Designing a minibinder against a DUF501 protein

The target was a DUF501 domain-containing protein from Actinomycetota, possibly just one domain of it, and the binder was an 86-residue minibinder.

Target sequence: MPADEASVLRQLGREPRGTWRVATRCSFGYPTVIATPSLLASGEPFPTLFWLTCPHLVEAVGRLESAGEVEAWATRLATDPELAGRMRAADAVYRSARADESGGEDACASVGIAGQRDPLATKCLHAHVAAALAGAGDPVGEAVLAEIERECFSERCASGPSDTTTVA

Starting binder: MVTVDIYDSNNQLVETFEYEDPEEFSIEEFLEYLSESDVDQNMVMFKLDDGEKLYSEEELEELAEKYNIDYVPFGNYLVLNISVRR

The two are predicted to dock like this:
């Protein structure tokens, strides 16, 4: 969809380097997650299947990462067997979905969510949030989403980087 | 030439380095540089323009254990997923 292409270009600051589709949308109708195969158009391997594009979510998750939540979640996964089991299940769903998105041939099969060989390592909260939004059952992403405001107040994706300050 | 692309935790390209002579490039020295940095680094992609492999699988496993990294070798590419948070 041309509107989605324009939105994703604004959200990422550049065009995605290969095939992609919108996986989820906010209530304003803008993309929040896109899905990409395991190879970029150039032939480069890229392990990220679900890419968080919503700038509001990116910023909110980034604040949690800066506050040390990556290490905190890795610790929780290491000490909670039920949570660890749910994370492994989500990782398996993610890997299967990436193979499907890639036509059955996954260039990045050795790693899962966030490019991790060990699904309990938790190297990146953005990847877990995107996986949760996309329905992989990622318990880390679901918990992060419960801690933050999931949608912006201003419909910020309606316009690109522009000067909107001339009124004041 | 070896090209190194650094991506943040949301797949955004942060920085690119280029090394003209791949024989003078050391992934270990580069990883030490990143470990001393204040910048979050979650994924690093190395590309060899001439198609030569930088490291054997054995060498990569040693680096992966030493630096707690995950890797994906594919053709002329090597993708590392690292945690540099402190």
């Amino acid at each position: 969809m041309p509107a989605d292409e324009a939105s994703v270009l604004r959200q990422l600051g550049r065009e995605p380097r290969g095939t992609w589709r919108v996986a989820t949308r906010c209530s304003f109708g803008y993309p929040t997650v896109i899905a990409t195969p395991s190879l970029l158009a150039s032939g480069e391997p890229f392990p990220t299947l679900f890419w968080l594009t919503c700038p509001h979510l990116v910023e909110a998750v980034g604040r949690l990462e800066s506050a040390g939540e990556v290490e905190a979640w890795a610790t929780r996964l290491a000490t909670d067997p039920e949570l660890a089991g749910r994370m492994r299940a989500a990782d398996a769903v993610y890997r299967s979905a990436r193979a499907d998105e890639s036509g059955g041939e996954d260039a990045c099969a050795s790693v899962g969510i966030a490019g991790q060989r060990d699904p309990l390592a938790t190297k990146c909260l953005h990847a877990h949030v995107a996986a949760a939004l996309a329905g992989a059952g990622d318990p880390v992403g679901e918990a992060v989403l419960a801690e933050i405001e999931r949608e912006c107040f201003s419909e910020r994706c309606a316009s690109g980087p522009s000067d909107t300050t001339t009124v004041a | 030439m070896v090209t190194v692309d650094i991506y943040d935790s949301n797949n955004q390209l942060v920085e690119t380095f280029e090394y003209e002579d791949p024989e003078e490039f050391s992934i270990e020295e580069f990883l030490e540089y990143l470990s001393e940095s204040d910048v979050d680094q979650n994924m690093v992609m190395f590309k060899l323009d001439d198609g030569e492999k930088l490291y054997s699988e054995e060498e990569l496993e040693e680096l992966a254990e030493k630096y707690n990294i995950d890797y994906v070798p594919f053709g002329n590419y090597l993708v590392l997923n690292i945690s540099v948070r402190r």

The site was made mostly of loops. Target residues G43 to T48 lay against the binder's strands and its N11, while binder N10 reached target W51, L52, V58 and H126. The binder's fourth strand ran past nonpolar target residues A107, C108 and V111, and also met the positively charged target R117 and K123.

All structures and outcomes here were computed from models of the interface, not measured. Each candidate was made from the running best and compared with it, and changes always refer to binder residues.

1. Y77->N/R85->L replaced a fifth-strand tyrosine that rested on target G43, E44 and P45, and a loop arginine with no steady contact. The candidate ranked lower than the start. It could not be placed reliably on the target. Losing the ring's broad surface was a plausible cause, though the two changes were not separated.

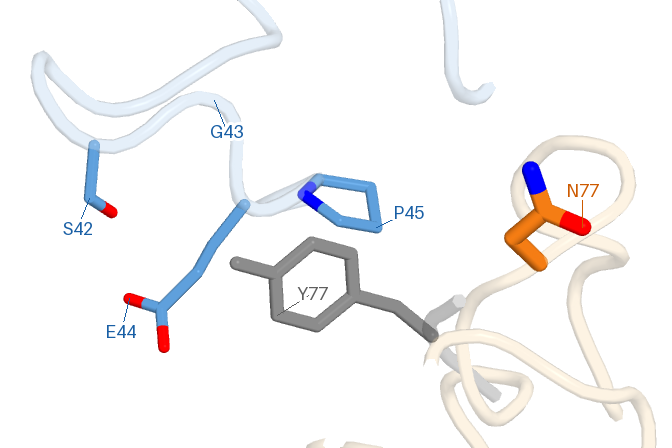
Y77->N, laid onto the earlier pose near target G43, E44 and P45, with the old side chain gray, the new one orange and target residues blue. Each close-up shows one of several predicted models, with close polar atoms joined by dashes; the description keeps to bonds found in a majority of the models.

2. N10->W/D70->Y put aromatic rings at two polar positions. Binder N10, in a loop, had hydrogen-bonded with target W51 and the L52 backbone. Binder D70, on the fourth strand, had bonded to the target R117 backbone and formed a salt bridge with target K123. Predicted binding was far worse, and no dependable complex emerged. Crowding or lost polar bonds at either position could have been responsible.

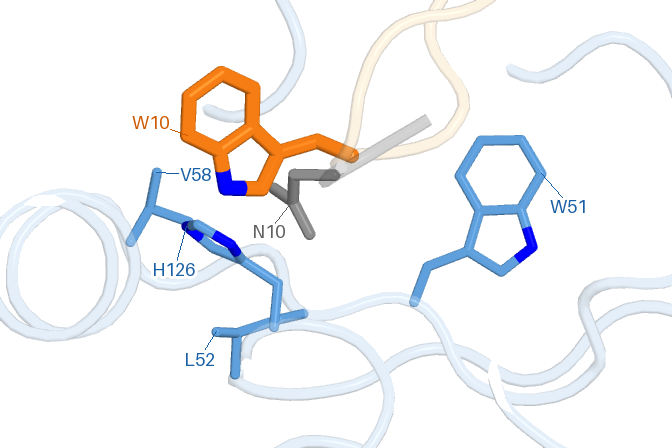
N10->W among target W51, L52, V58 and H126.

3. S83->W enlarged a loop serine that only grazed target K123. The ranking was essentially unchanged, and the start remained the running best. The tryptophan lay against that lysine, but binder S9 lost its hydrogen bond to target E65, and binder N10 lost hold of target L52. The gain and losses may have cancelled.

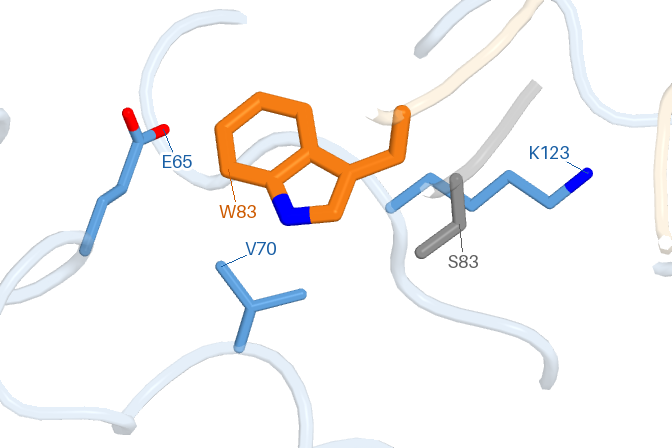
S83->W beside target E65, V70 and K123.

4. D70->E/R85->M lengthened the acid that met target Q116, R117 and K123, and replaced the arginine that had no regular partner. This was a poorer predicted binder, and its position on the target was uncertain. Glutamate keeps aspartate's charge but reaches one carbon farther, so if that change was responsible, geometry mattered as well as charge.

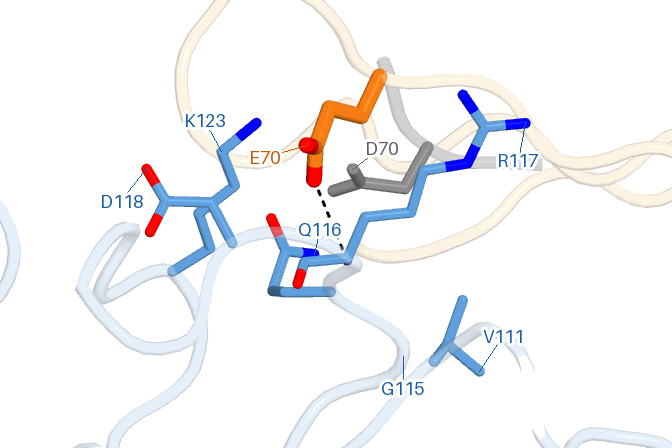
D70->E near target Q116, R117 and K123.

5. F25->L/N81->Q altered a loop residue with no steady contact and a fifth-strand asparagine that hydrogen-bonded to the target G115 backbone and, through its own backbone, to target K123. The modelled interaction became much stronger, making this the running best. Binder Q81 lay against target A114 and G115, and binder V79 gained contact with target P47. The longer amide probably fitted this loop better, although an indirect effect of binder L25, still off the interface, could not be excluded.

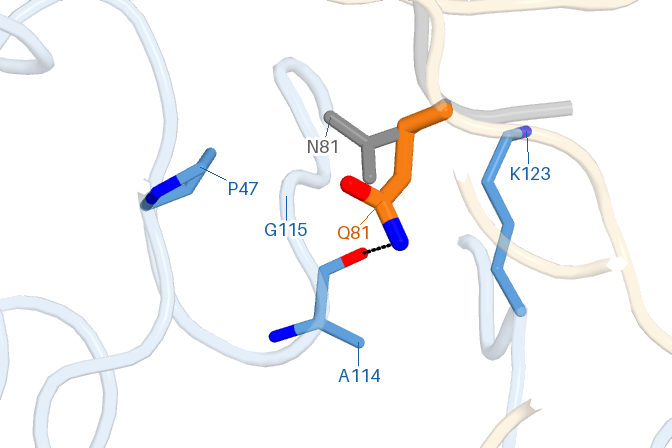
N81->Q with target P47, A114, G115 and K123.

6. Y77->E/V84->D introduced two acids. The tyrosine had covered target G43 to P45, while the loop valine had touched target E65 and C124 and shared a backbone hydrogen bond with target K123. The candidate ranked far lower and had no trustworthy pose. Each change traded nonpolar surface for negative charge near a target glutamate, E44 or E65, so repulsion was a reasonable suspect.

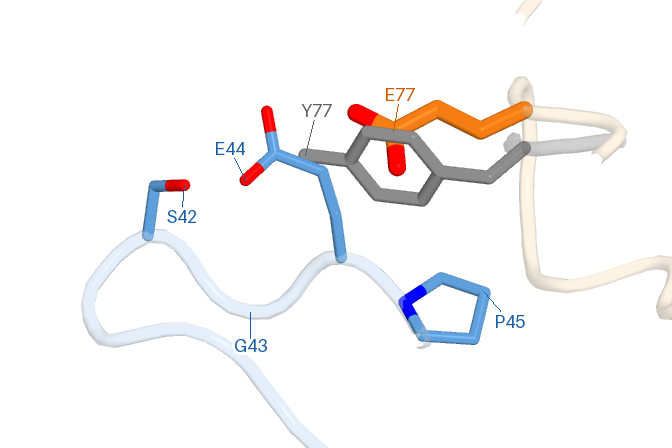
Y77->E beside target S42, G43, E44 and P45.

7. Y7->R/E61->Q replaced a first-strand tyrosine that touched target F46 and hydrogen-bonded to target R17, along with a helix glutamate salt-bridged to target R117. The result was a much poorer predicted binder. Binder R7 paired with target E44 but sat near the like charge of target R17 and no longer covered target F46. Binder Q61 scarcely reached target R117. The new salt bridge apparently could not repay these combined costs.

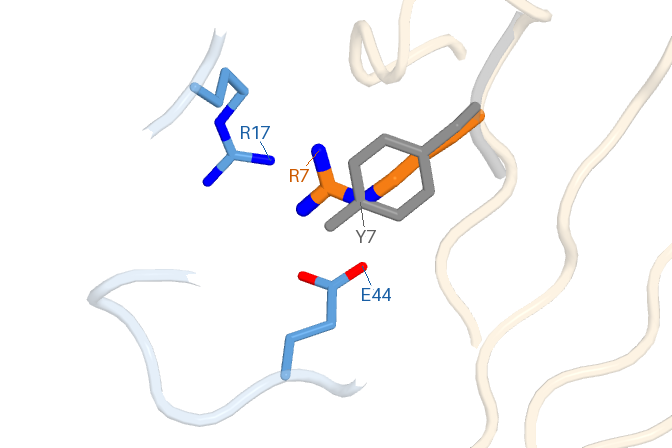
Y7->R near target R17 and E44, with the old binder laid onto the new pose.

8. S83->G/R86->K changed the binder's tail, where the serine now leaned on target K123 and the arginine brushed target E71. This candidate was predicted to bind better and became the running best. The new residues made only glancing contact with those same partners, so the contacts did not explain the gain.

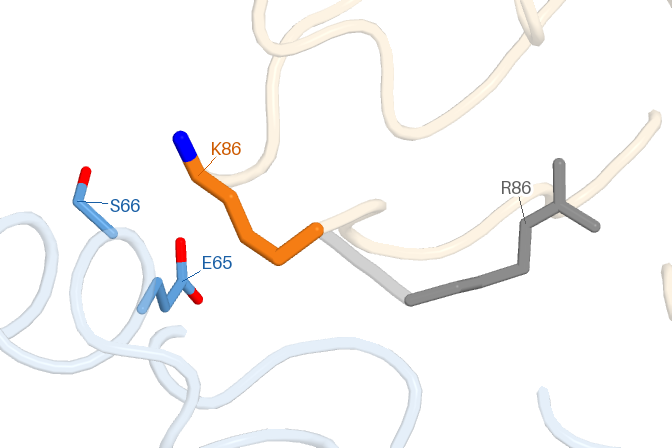
R86->K near target E65 and S66, with the old binder laid onto the new pose.

9. Q12->Y/V84->K replaced a loop glutamine hydrogen-bonded to target R14 and the valine nestled against target E65, V70 and C124. The modelled interaction weakened sharply. The tyrosine touched target L12 and bonded to the target Q11 backbone. The lysine formed a salt bridge with target E65 but gave up target V70 and C124. Charged groups are costly to pull out of water, so the bridge may have been worth less than the lost packing or the glutamine's bond.

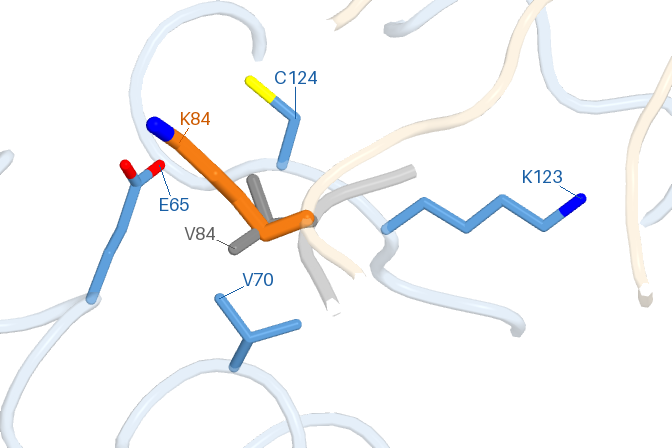
V84->K among target E65, V70, K123 and C124.

10. Q12->D changed only the glutamine that bonded to target R14. It ranked lower. The aspartate formed no salt bridge with that arginine and merely skimmed target L12, suggesting that the shorter side chain lacked the reach to use its complementary charge.

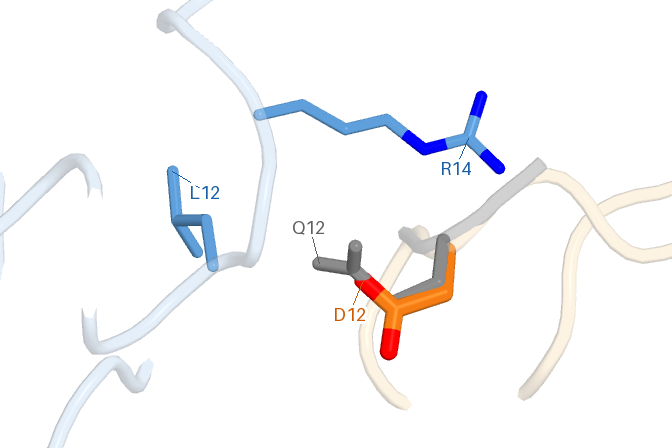
Q12->D near target L12 and R14.

11. N11->Y replaced a loop asparagine that sat against target F46, T48 and W51 and hydrogen-bonded to the threonine. The candidate ranked higher and became the running best. The tyrosine kept those neighbours and also reached target C124. A large ring probably suited this partly aromatic pocket well enough to outweigh lost hydrogen bonds to target T48 and, elsewhere, target H126 and A114.

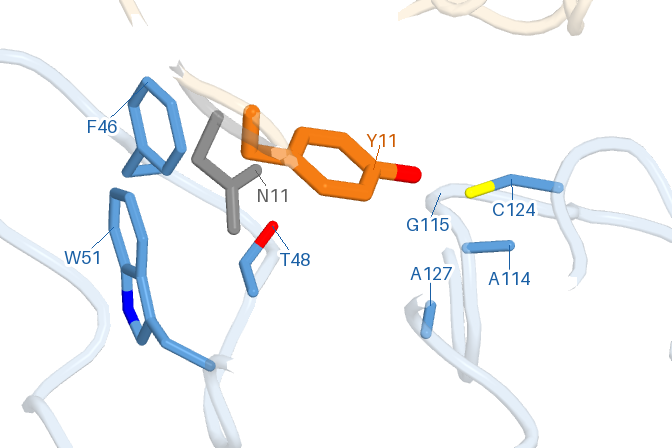
N11->Y among target F46, T48, W51 and C124.

12. Y11->G removed the side chain lying against target F46, T48, W51 and C124. Predicted binding was worse. Glycine made a backbone hydrogen bond to target R14 but kept none of that packing, and binder Q81 lost its backbone bond to target K123. This supported the idea that the pocket needed filling.

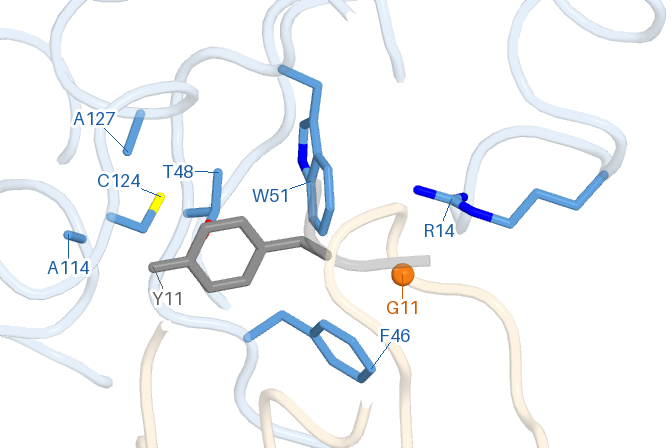
Y11->G with target R14, F46, T48, W51 and C124.

13. D70->I/F74->L altered the fourth strand, where the aspartate formed salt bridges with target R117 and K123 and the phenylalanine touched target L39, P45 and A107. The candidate ranked far below the running best, and its binding mode was unresolved. Isoleucine cannot pair with positive charges, which offered a likely reason, though losing the ring may also have counted.

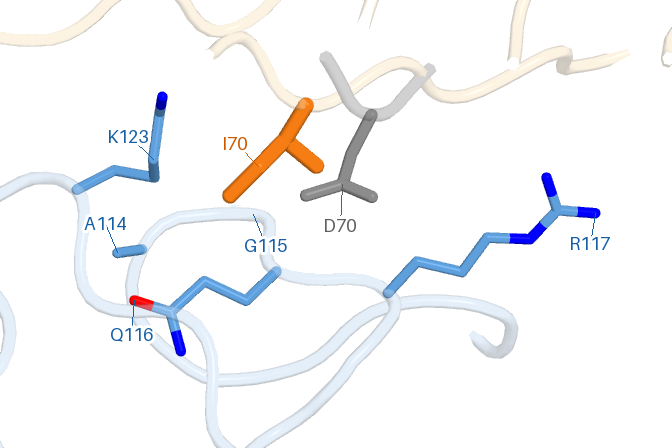
D70->I near target Q116, R117 and K123.

14. N10->V/V72->A replaced the asparagine that bonded to the target L52 backbone and touched target V58 and H126, and trimmed a fourth-strand valine resting on target C108 and V111. The modelled interaction got weaker. Binder V10 kept the packing without the hydrogen bond, while binder A72 hardly reached the target. Nearby, binder D70 and F74 lost some contacts, hinting that the strand had loosened despite gains elsewhere. Either change could have contributed.

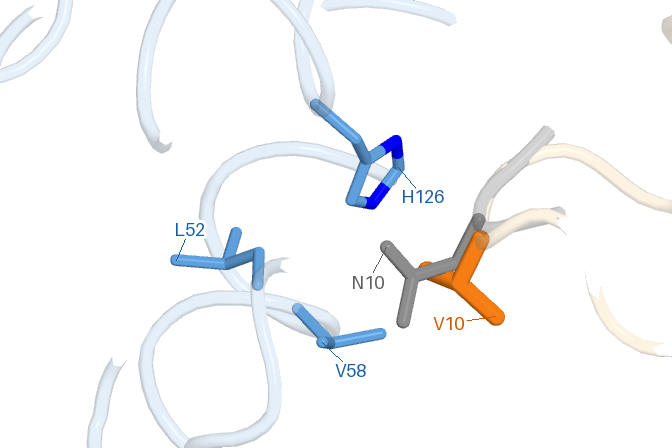
N10->V beside target L52, V58 and H126.

15. Y11->E put an acid in place of the ring that met target F46, T48, W51 and C124. It was predicted to bind far worse. Glutamate kept all but the cysteine contact and hydrogen-bonded with target T48 and R14, while binder N10 lost its bond to target L52. Burying a charge among largely nonpolar groups probably cost more than the new bonds returned, which would explain a larger drop than with glycine.

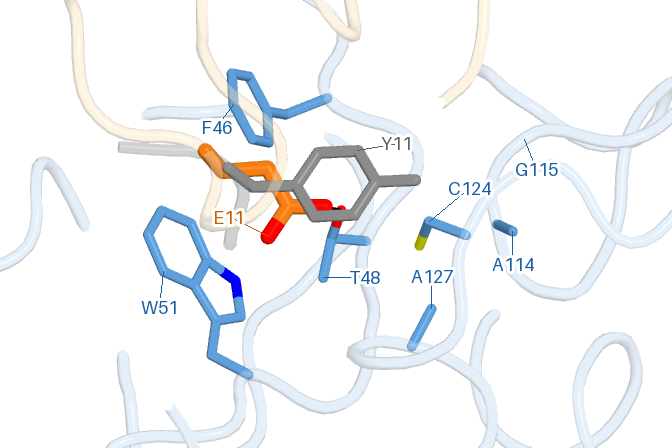
Y11->E among target F46, T48, W51 and C124.

16. N10->A/Y11->P changed both the asparagine bonded to target L52 and the tyrosine in the neighbouring pocket. This made a poorer predicted binder. Alanine only brushed target L52, V58 and H126, while proline touched target F46, T48 and W51 but missed C124. Binder K47 also lost a salt bridge with target E44. The smaller side chains, or proline's constraint on the loop, may have been to blame.

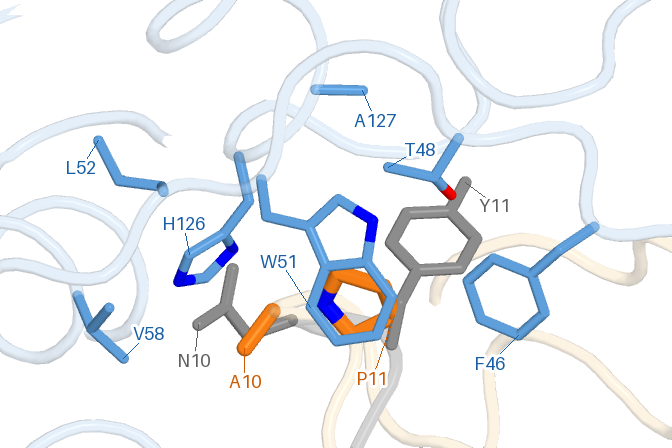
N10->A/Y11->P with target F46, T48, W51, L52, V58 and H126.

The best design overall was candidate 11, which carried F25->L/N81->Q, S83->G/R86->K and N11->Y and ranked far higher than the start.

Final binder: MVTVDIYDSNYQLVETFEYEDPEELSIEEFLEYLSESDVDQNMVMFKLDDGEKLYSEEELEELAEKYNIDYVPFGNYLVLQIGVRK

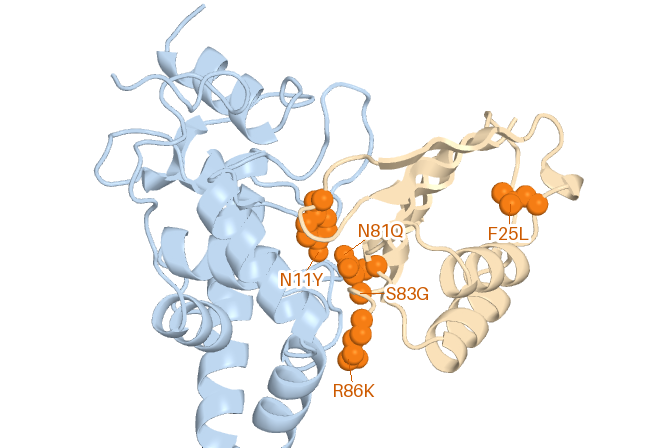
The final complex, with the target pale blue, the binder pale orange and side chains that differ from the start as orange spheres.

The predictions favored a large, uncharged ring at binder position 11, against target F46, T48, W51 and C124. Tyrosine there was the only improvement traced to a single change. They also favored glutamine over aspartate at binder position 12. Binder Q81, beside target A114 and G115, came with the largest gain, but only in company with L25, and the benefit of binder G83 with K86 remained unexplained.

Paired changes gave less certain support for the rest. The favored binder kept a small amide, N10, for the target L52 backbone, and acids, D70 and E61, for the basic patch around target R117. It kept aromatic Y7, F74 and Y77 around the target's L39 to F46 stretch, and compact nonpolar V72 and V84 against target V111 and C124, respectively.

The predictions disfavored emptying the pocket at binder position 11 or putting an acid in it. Candidates that replaced binder N10 or D70, or brought like charges toward target R17, E44 or E65, also ranked lower. A new salt bridge was no guarantee of better predicted binding when nonpolar contact was lost along the way.